Fitting a minibinder to 5-hydroxyisourate hydrolase

The target is 5-hydroxyisourate hydrolase from Sordariomycetes fungi, an enzyme of uric acid breakdown. The site spans several strands, a nearby loop and the C-terminal tail of the chain shown.

Target sequence: MATQTKDRITCHVLDTSAGKPARNVRVQLSTTIPSPATTSGSASPGAPSGGILKEFESTTDEDGRVKSWLPFSSATSSGEVPVYTLDDVLGEIEATSTSSVTSSRWTLTFDTASYFGGEDETFFPEAVVVFTVKRGQHYHVPLLLSPYSYTTYRGS

Starting binder, 76 residues: DPDQDVMNIIQLLEGAVEAAIAAGAGAKKYEKIAFFVKEVIEDLSGDPHPSRETKRHIRMLKRLRARALRLVRQNQ

Predicted structure:
Amino acid sequence: MATQTKDRITCHVLDTSAGKPARNVRVQLSTTIPSPATTSGSASPGAPSGGILKEFESTTDEDGRVKSWLPFSSATSSGEVPVYTLDDVLGEIEATSTSSVTSSRWTLTFDTASYFGGEDETFFPEAVVVFTVKRGQHYHVPLLLSPYSYTTYRGS
Amino acid sequence: DPDQDVMNIIQLLEGAVEAAIAAGAGAKKYEKIAFFVKEVIEDLSGDPHPSRETKRHIRMLKRLRARALRLVRQNQ
């Protein structure tokens, strides 16, 4: 059996009001990969900028951590479950870059309303963290969460 | 500035201790703060080759945790 490995992007949710890890928080991780037609940043007449959305999902464990991701299916019950991994998507971004500096924009979305027991139990029905990922680096994103505030920063 | 962002978190946690003292908090409050500080230390400790600034931040947090634990004993 293979030993546990962590994905290159991880997060940790701490419930500051209860002073404990936030367990069973649903989390989505997403990015948009530019298509070849939009990589240069050229304006497309009358059409929105193209891109291929890549989505992942997970749930925080007993320690409030997400260490690995599964692809998020946009089709609810189709038989076409995406099989790409986070490393596959990062590798594709890094392989298609033509510059000496490669970075991509990623979004973490935390379902805070469900964690607190409803949208009326928090000012933030979701918490959204947008950050940049550079070639070859790991990112750890702690979230300090309460019903009426949240704070994030880059961990390691 | 990533180093200033971590300093802001440390200052927040230092402020939580000061506010708890001003409120006359009991031991359980300081236990929660100490747990929280420990979790932040762990979230900064994932890099096997931390920068000088990360090492400094961890030392500051360890001192803060030690202070919070002392306050637990003093308020039992």

Every structure and binding outcome here is a computer prediction, not a measurement. Each variant is made from, and compared with, the best design so far, called the parent. Changes are always in the binder.

Q: Leu44, in the binder's second helix, makes a backbone hydrogen bond to target Ser156. Does the L44T variant bind more tightly than the parent?

A: Yes, it is predicted to, and it becomes the parent. Thr44 keeps the bond. Elsewhere, binder Phe35 reaches target Leu14 and binder Gly46 adds a hydrogen bond to target Ser156, while binder Ile9 leaves target Leu144. The benefit may come from the interface resettling.

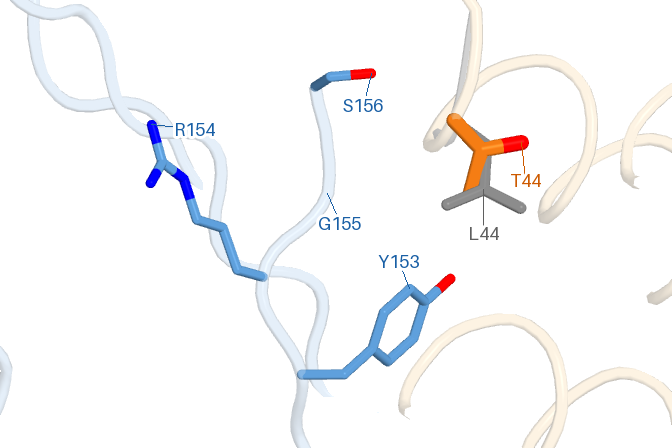
L44T near target Tyr153 to Ser156, with the old side chain gray, the new one orange and target residues blue. Here and below, any dashes link polar atoms that lie close in one sampled model; the text goes by what most predictions agree on, which may be fewer bonds.

Q: Binder Asp43, in the second helix, hydrogen-bonds to target His12, His140 and Ser156, rests on Pro142 and forms a salt bridge with Arg65. In the binder's following loop, Ser45 and Asp47 graze target Ser156. Would D43H, S45Y and D47T make a stronger or weaker candidate?

A: Far weaker, the prediction suggests, and no reliable pose emerges. Losing a negative charge beside an arginine and two histidines is a plausible cause, though the other changes may contribute.

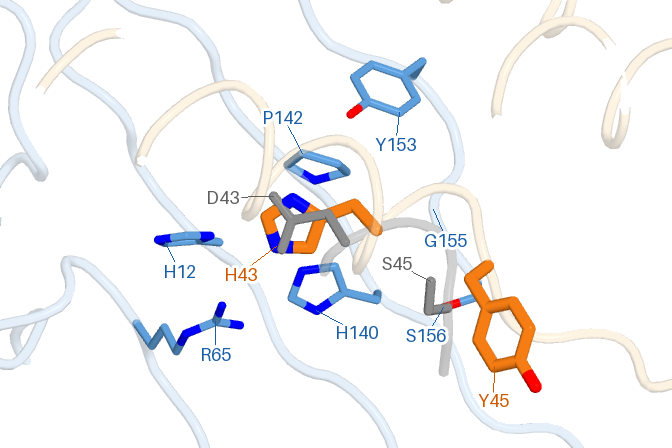
D43H and S45Y with target His12, Arg65, His140 and Ser156.

Q: Ile9, in the binder's first helix, lies against target Tyr153. Assume I9A is introduced. Is binding predicted to drop?

A: Yes, it is predicted to drop sharply, and the binder's placement becomes uncertain. Alanine is probably too short to maintain hydrophobic contact with the tyrosine ring.

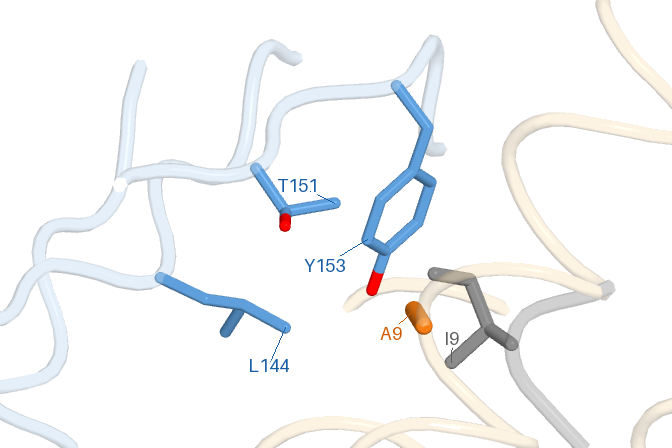
I9A with target Leu144, Thr151 and Tyr153.

Q: In the binder's second helix, Lys32 touches target Gly19, and its neighbour Phe36 covers target Leu14, Asp15, Thr16 and Gly19. Binder Gly46, in the loop, holds target Ser156 through its backbone. How would you describe the impact of K32R, F36L and G46E?

A: Negligible, by prediction, so the parent stays. Arg32 hydrogen-bonds to the backbone of target Ser17, and Glu46 forms salt bridges with target Lys6 and Arg65, while Leu36 touches only target Thr16. Gains and losses may cancel.

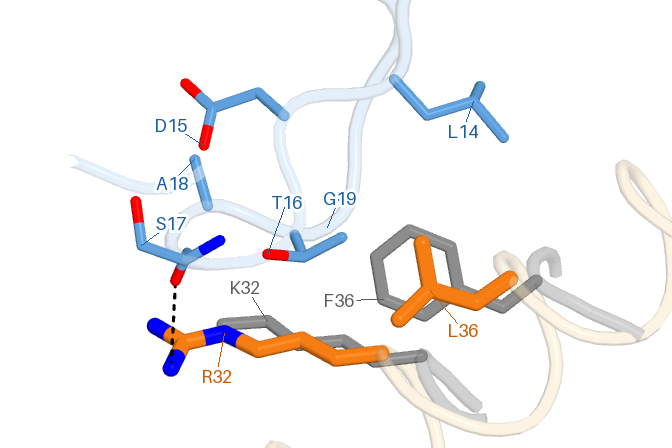
F36L and K32R with target Leu14 to Gly19.

Q: Binder Asp43 engages the target's histidines and Arg65, and binder Gly46 and Asp47 meet target Ser156. Might you tell me whether D43S, G46S and D47T make a weaker binder?

A: Yes, a much weaker one is predicted, with no trustworthy pose. Serine at 43 lacks aspartate's charge and reach, but the loop changes could also be responsible.

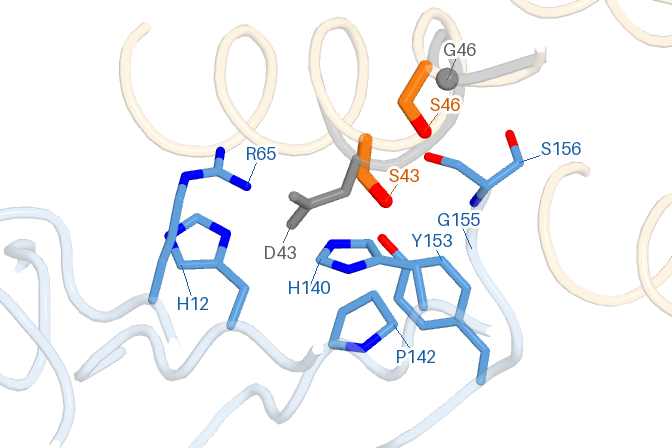
D43S and G46S, overlaid on the parent's pose, with target His12, Arg65, His140 and Ser156.

Q: Binder Asp43, Thr44 and Asp47 all border target Ser156, and the first also pairs with target Arg65. So, D43N, T44Q and D47N: good idea or bad idea for binding?

A: Bad idea, as modelled; binding plunges and the pose is unresolved. Asparagine keeps aspartate's shape without its charge, which suggests that charge matters here, although T44Q clouds the comparison.

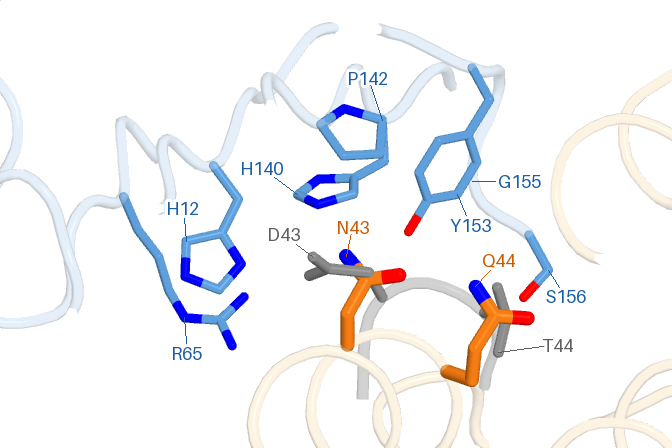
D43N and T44Q with target His12, Arg65, His140 and Tyr153.

Q: Binder Phe36 sits against target Leu14 to Thr16 and Gly19, while binder Thr44 and Asp47 adjoin target Ser156. Does the variant with F36Y, T44S and D47Q bind more tightly than the parent?

A: No; predicted binding is far weaker, and no dependable contacts can be read. Tyrosine's hydroxyl may be hard to accommodate, but its effect cannot be separated from the others.

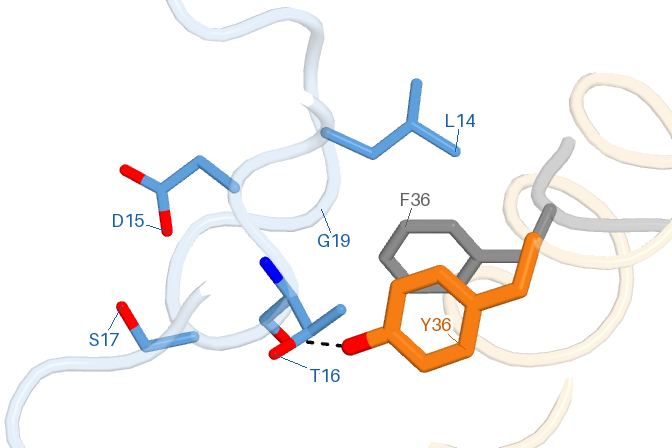
F36Y with target Leu14, Asp15, Thr16 and Gly19.

Q: Pro2, at the start of the binder's first helix, has no lasting contact with the target. Would P2N be a stronger or weaker candidate?

A: Neither; it is computed to be equivalent and is not kept. Asn2 leans on target Arg154 and hydrogen-bonds to its backbone. A bond so near the chain ends may gain little over bonding to water.

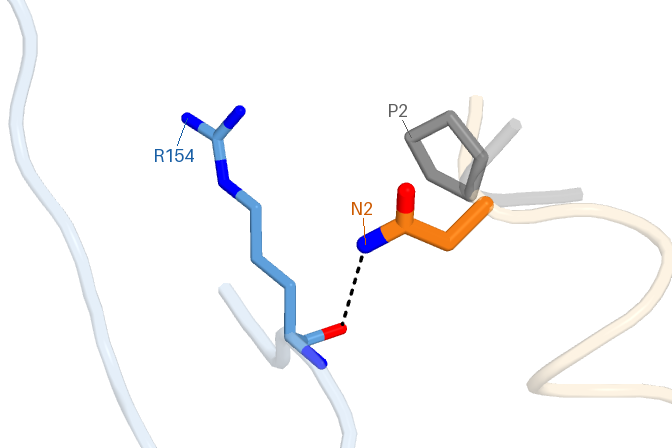
P2N with target Arg154.

Q: Binder Gly46 makes backbone hydrogen bonds with target Ser156. Assume G46S is introduced alone. Is binding predicted to drop?

A: Yes, a steep drop is predicted, leaving no convincing pose. The loop may prefer glycine's flexibility, yet glutamate is tolerated in the earlier combination, perhaps because its salt bridges repay a cost that serine cannot.

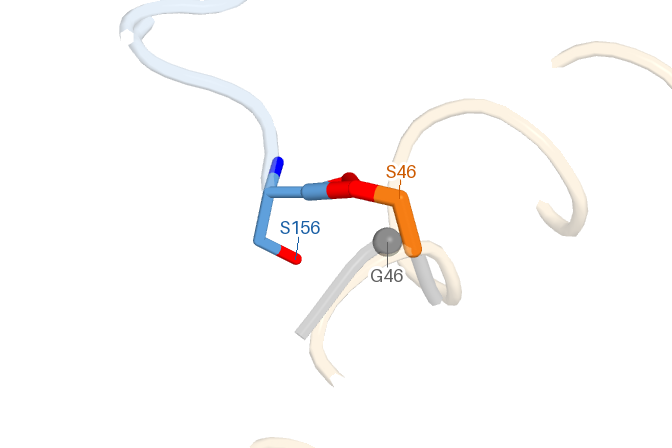
G46S with target Ser156.

Q: Binder Ile9 touches target Tyr153, and binder Gly46 holds target Ser156. Phe35, in the binder's second helix, lies across target Leu14, Gly19, Lys20 and Pro21. What is the impact of I9V, F35V and G46Q?

A: Strongly negative, by prediction, and the binder cannot be placed with confidence. Both valines offer less hydrophobic surface and glutamine may disturb the loop, so any of the three could contribute.

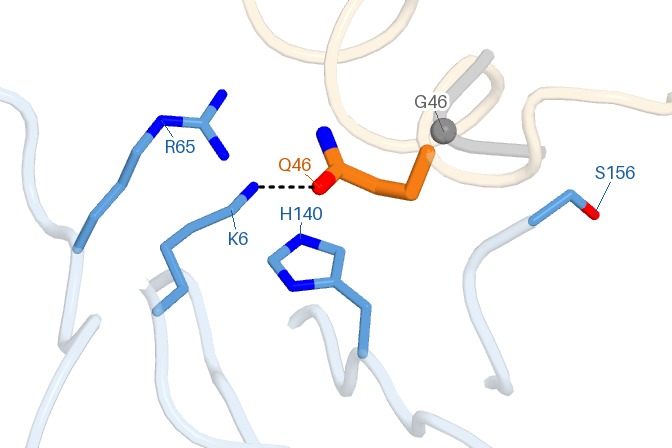
G46Q with target Lys6, Arg65, His140 and Ser156.

Q: Pro2 and Asp5, in the binder's first helix, make no consistent target contact, while binder Phe36 covers target Leu14 to Thr16 and Gly19. I wonder, do P2N, D5N and F36L weaken binding?

A: Not at all; predicted binding is far stronger, and this variant becomes the parent. Asn2 bonds to the backbone of target Arg154, binder Asn5 and Val6 meet target Tyr153, and binder Ile9 adds target Leu144 and Thr151. Leu36 retains target Thr16 and Gly19. Meanwhile, binder Phe35 loses target Leu14, and binder Gly46 loses its bond to the backbone of target Ser156.

A neutral residue at 5 and a smaller one at 36 may let the first helix settle closer. P2N alone and F36L in other company bring no gain, which points to D5N or the combination without proving either.

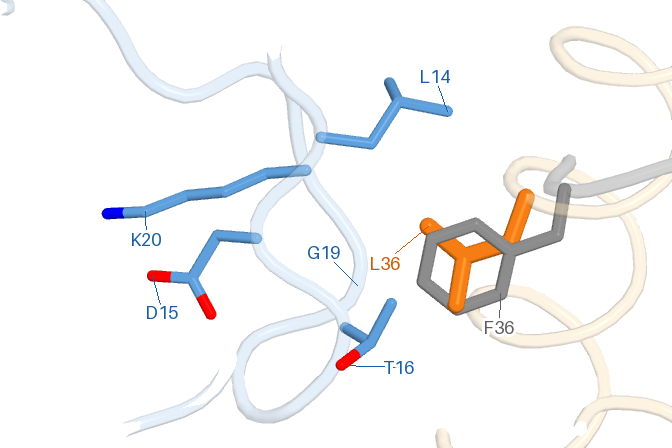
F36L with target Leu14, Thr16, Gly19 and Lys20.

Q: Binder Phe35 now rests on target Gly19 to Pro21, binder Asp43 still engages the target's histidines and Arg65, and binder Asp47 makes a backbone hydrogen bond to target Ser156. F35W, D43A and D47H: good idea or bad?

A: Bad idea; computed binding falls heavily, with no clear pose. Alanine cannot make aspartate's polar side-chain contacts, a likely cause, though the bulkier tryptophan or the loop change may matter too.

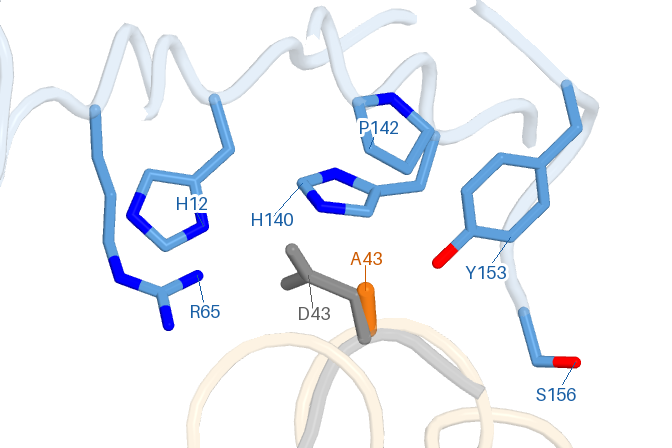
D43A with target His12, Arg65, His140 and Pro142.

Q: Ile21, in the binder's first helix, has no regular target contact. Binder Lys32 touches target Gly19, and binder Phe35 covers target Gly19 to Pro21. Does the variant with I21L, K32R and F35Y bind more tightly?

A: No, predicted binding is essentially unchanged, and the parent stays. Leu21 remains off the interface, Arg32 keeps target Gly19, and Tyr35 preserves the ring's contacts while adding target Leu14. These conservative changes seem to do the same jobs.

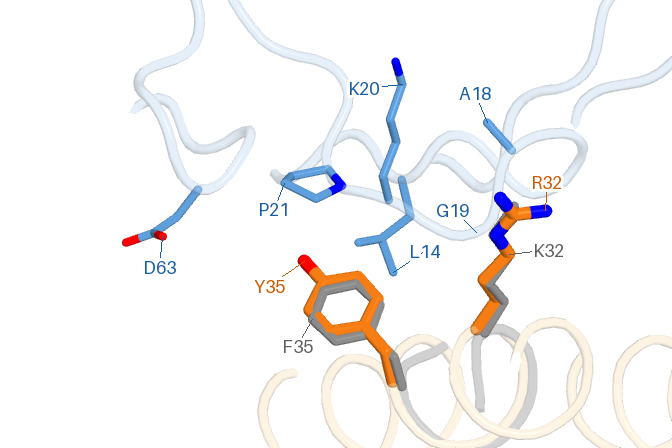
F35Y and K32R with target Leu14, Gly19, Lys20 and Pro21.

Q: Binder Leu36 nestles against target Thr16 and Gly19. Would L36R be a stronger or weaker candidate?

A: Much weaker, as predicted, and without a credible pose. A long, charged side chain probably fits poorly where a compact hydrophobic one sits against the target.

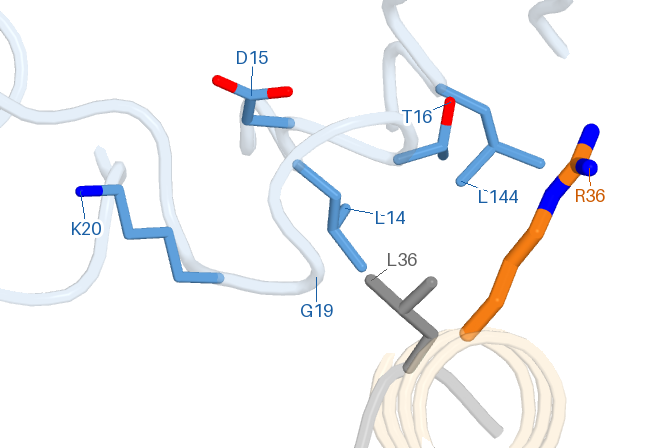
L36R with target Leu14, Thr16, Gly19 and Leu144.

Q: Binder Thr44 now touches target Tyr153 as well as bonding to Ser156. Assume T44L restores the starting residue. Is binding predicted to drop?

A: No, it is predicted to stay level, and the parent keeps threonine. Leu44 makes the same contacts. Threonine's earlier advantage apparently depends on the rest of the binder, in a way these contacts do not explain.

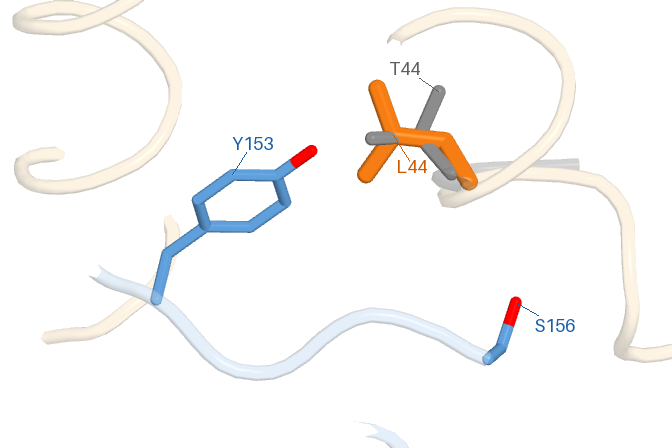
T44L with target Tyr153 and Ser156.

Q: Binder Leu36 touches target Thr16 and Gly19. Further along that helix, Glu39 and Glu42 both form salt bridges with target Arg65, and the former also hydrogen-bonds to target His12 and touches Leu14. How would you describe the impact of L36F, E39D and E42L?

A: Very negative, according to the prediction. Asp39 keeps the salt bridge but loses the hydrogen bond, and Leu42 only brushes target Arg65. Phe36 spreads over more of the target, while binder Phe35 loses target Gly19 and Lys20, and binder Asn5 shifts from target Tyr153 to Thr152. A thinner polar network, crowding by the ring, or both could explain the fall.

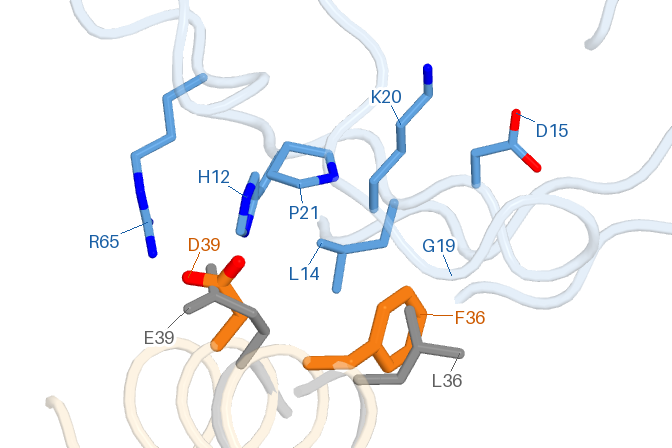
L36F and E39D with target His12, Leu14, Gly19 and Arg65.

Q: Binder Ile21 lies off the interface. Could you tell me whether I21L alone makes a weaker binder?

A: Not weaker, just equivalent in the prediction, so the parent stays. Leu21 makes no lasting target contact either, which probably explains the indifference.

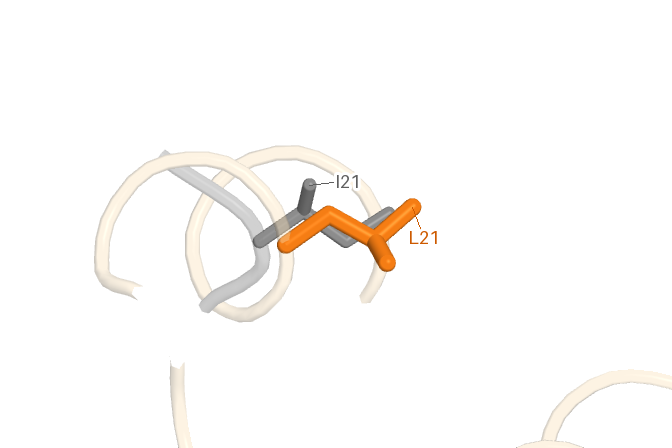
I21L, with no target residue close enough to be drawn.

The best design overall carries P2N, D5N, F36L and L44T. It is predicted to bind far better than the start, with a confidently modelled interface.

Final sequence: DNDQNVMNIIQLLEGAVEAAIAAGAGAKKYEKIAFLVKEVIEDTSGDPHPSRETKRHIRMLKRLRARALRLVRQNQ

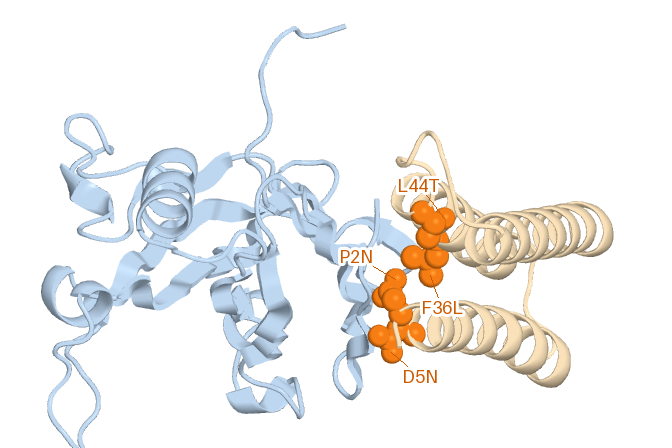
The final complex, with the target pale blue, the binder pale orange and side chains that differ from the start as orange spheres.

The predictions favor an acidic patch on the binder's second helix: Glu39, Glu42 and Asp43 facing target Arg65, with hydrogen bonds to target His12 and His140. None of these acids is tested alone, and every change to binder Asp43 comes with one to Asp47, so the cautious choice is to keep all four. Beside them, the favored pattern is phenylalanine or tyrosine at binder position 35, over target Gly19 to Pro21, and leucine at 36.

Toward the target's tail, the predictions favor binder Ile9 against target Leu144, Thr151 and Tyr153, with asparagines at binder positions 2 and 5, threonine or leucine at 44, and glycine at 46 beside target Ser156. The clearest things to avoid in the binder are alanine at 9, arginine at 36 and serine at 46, each of which alone sharply lowers predicted binding.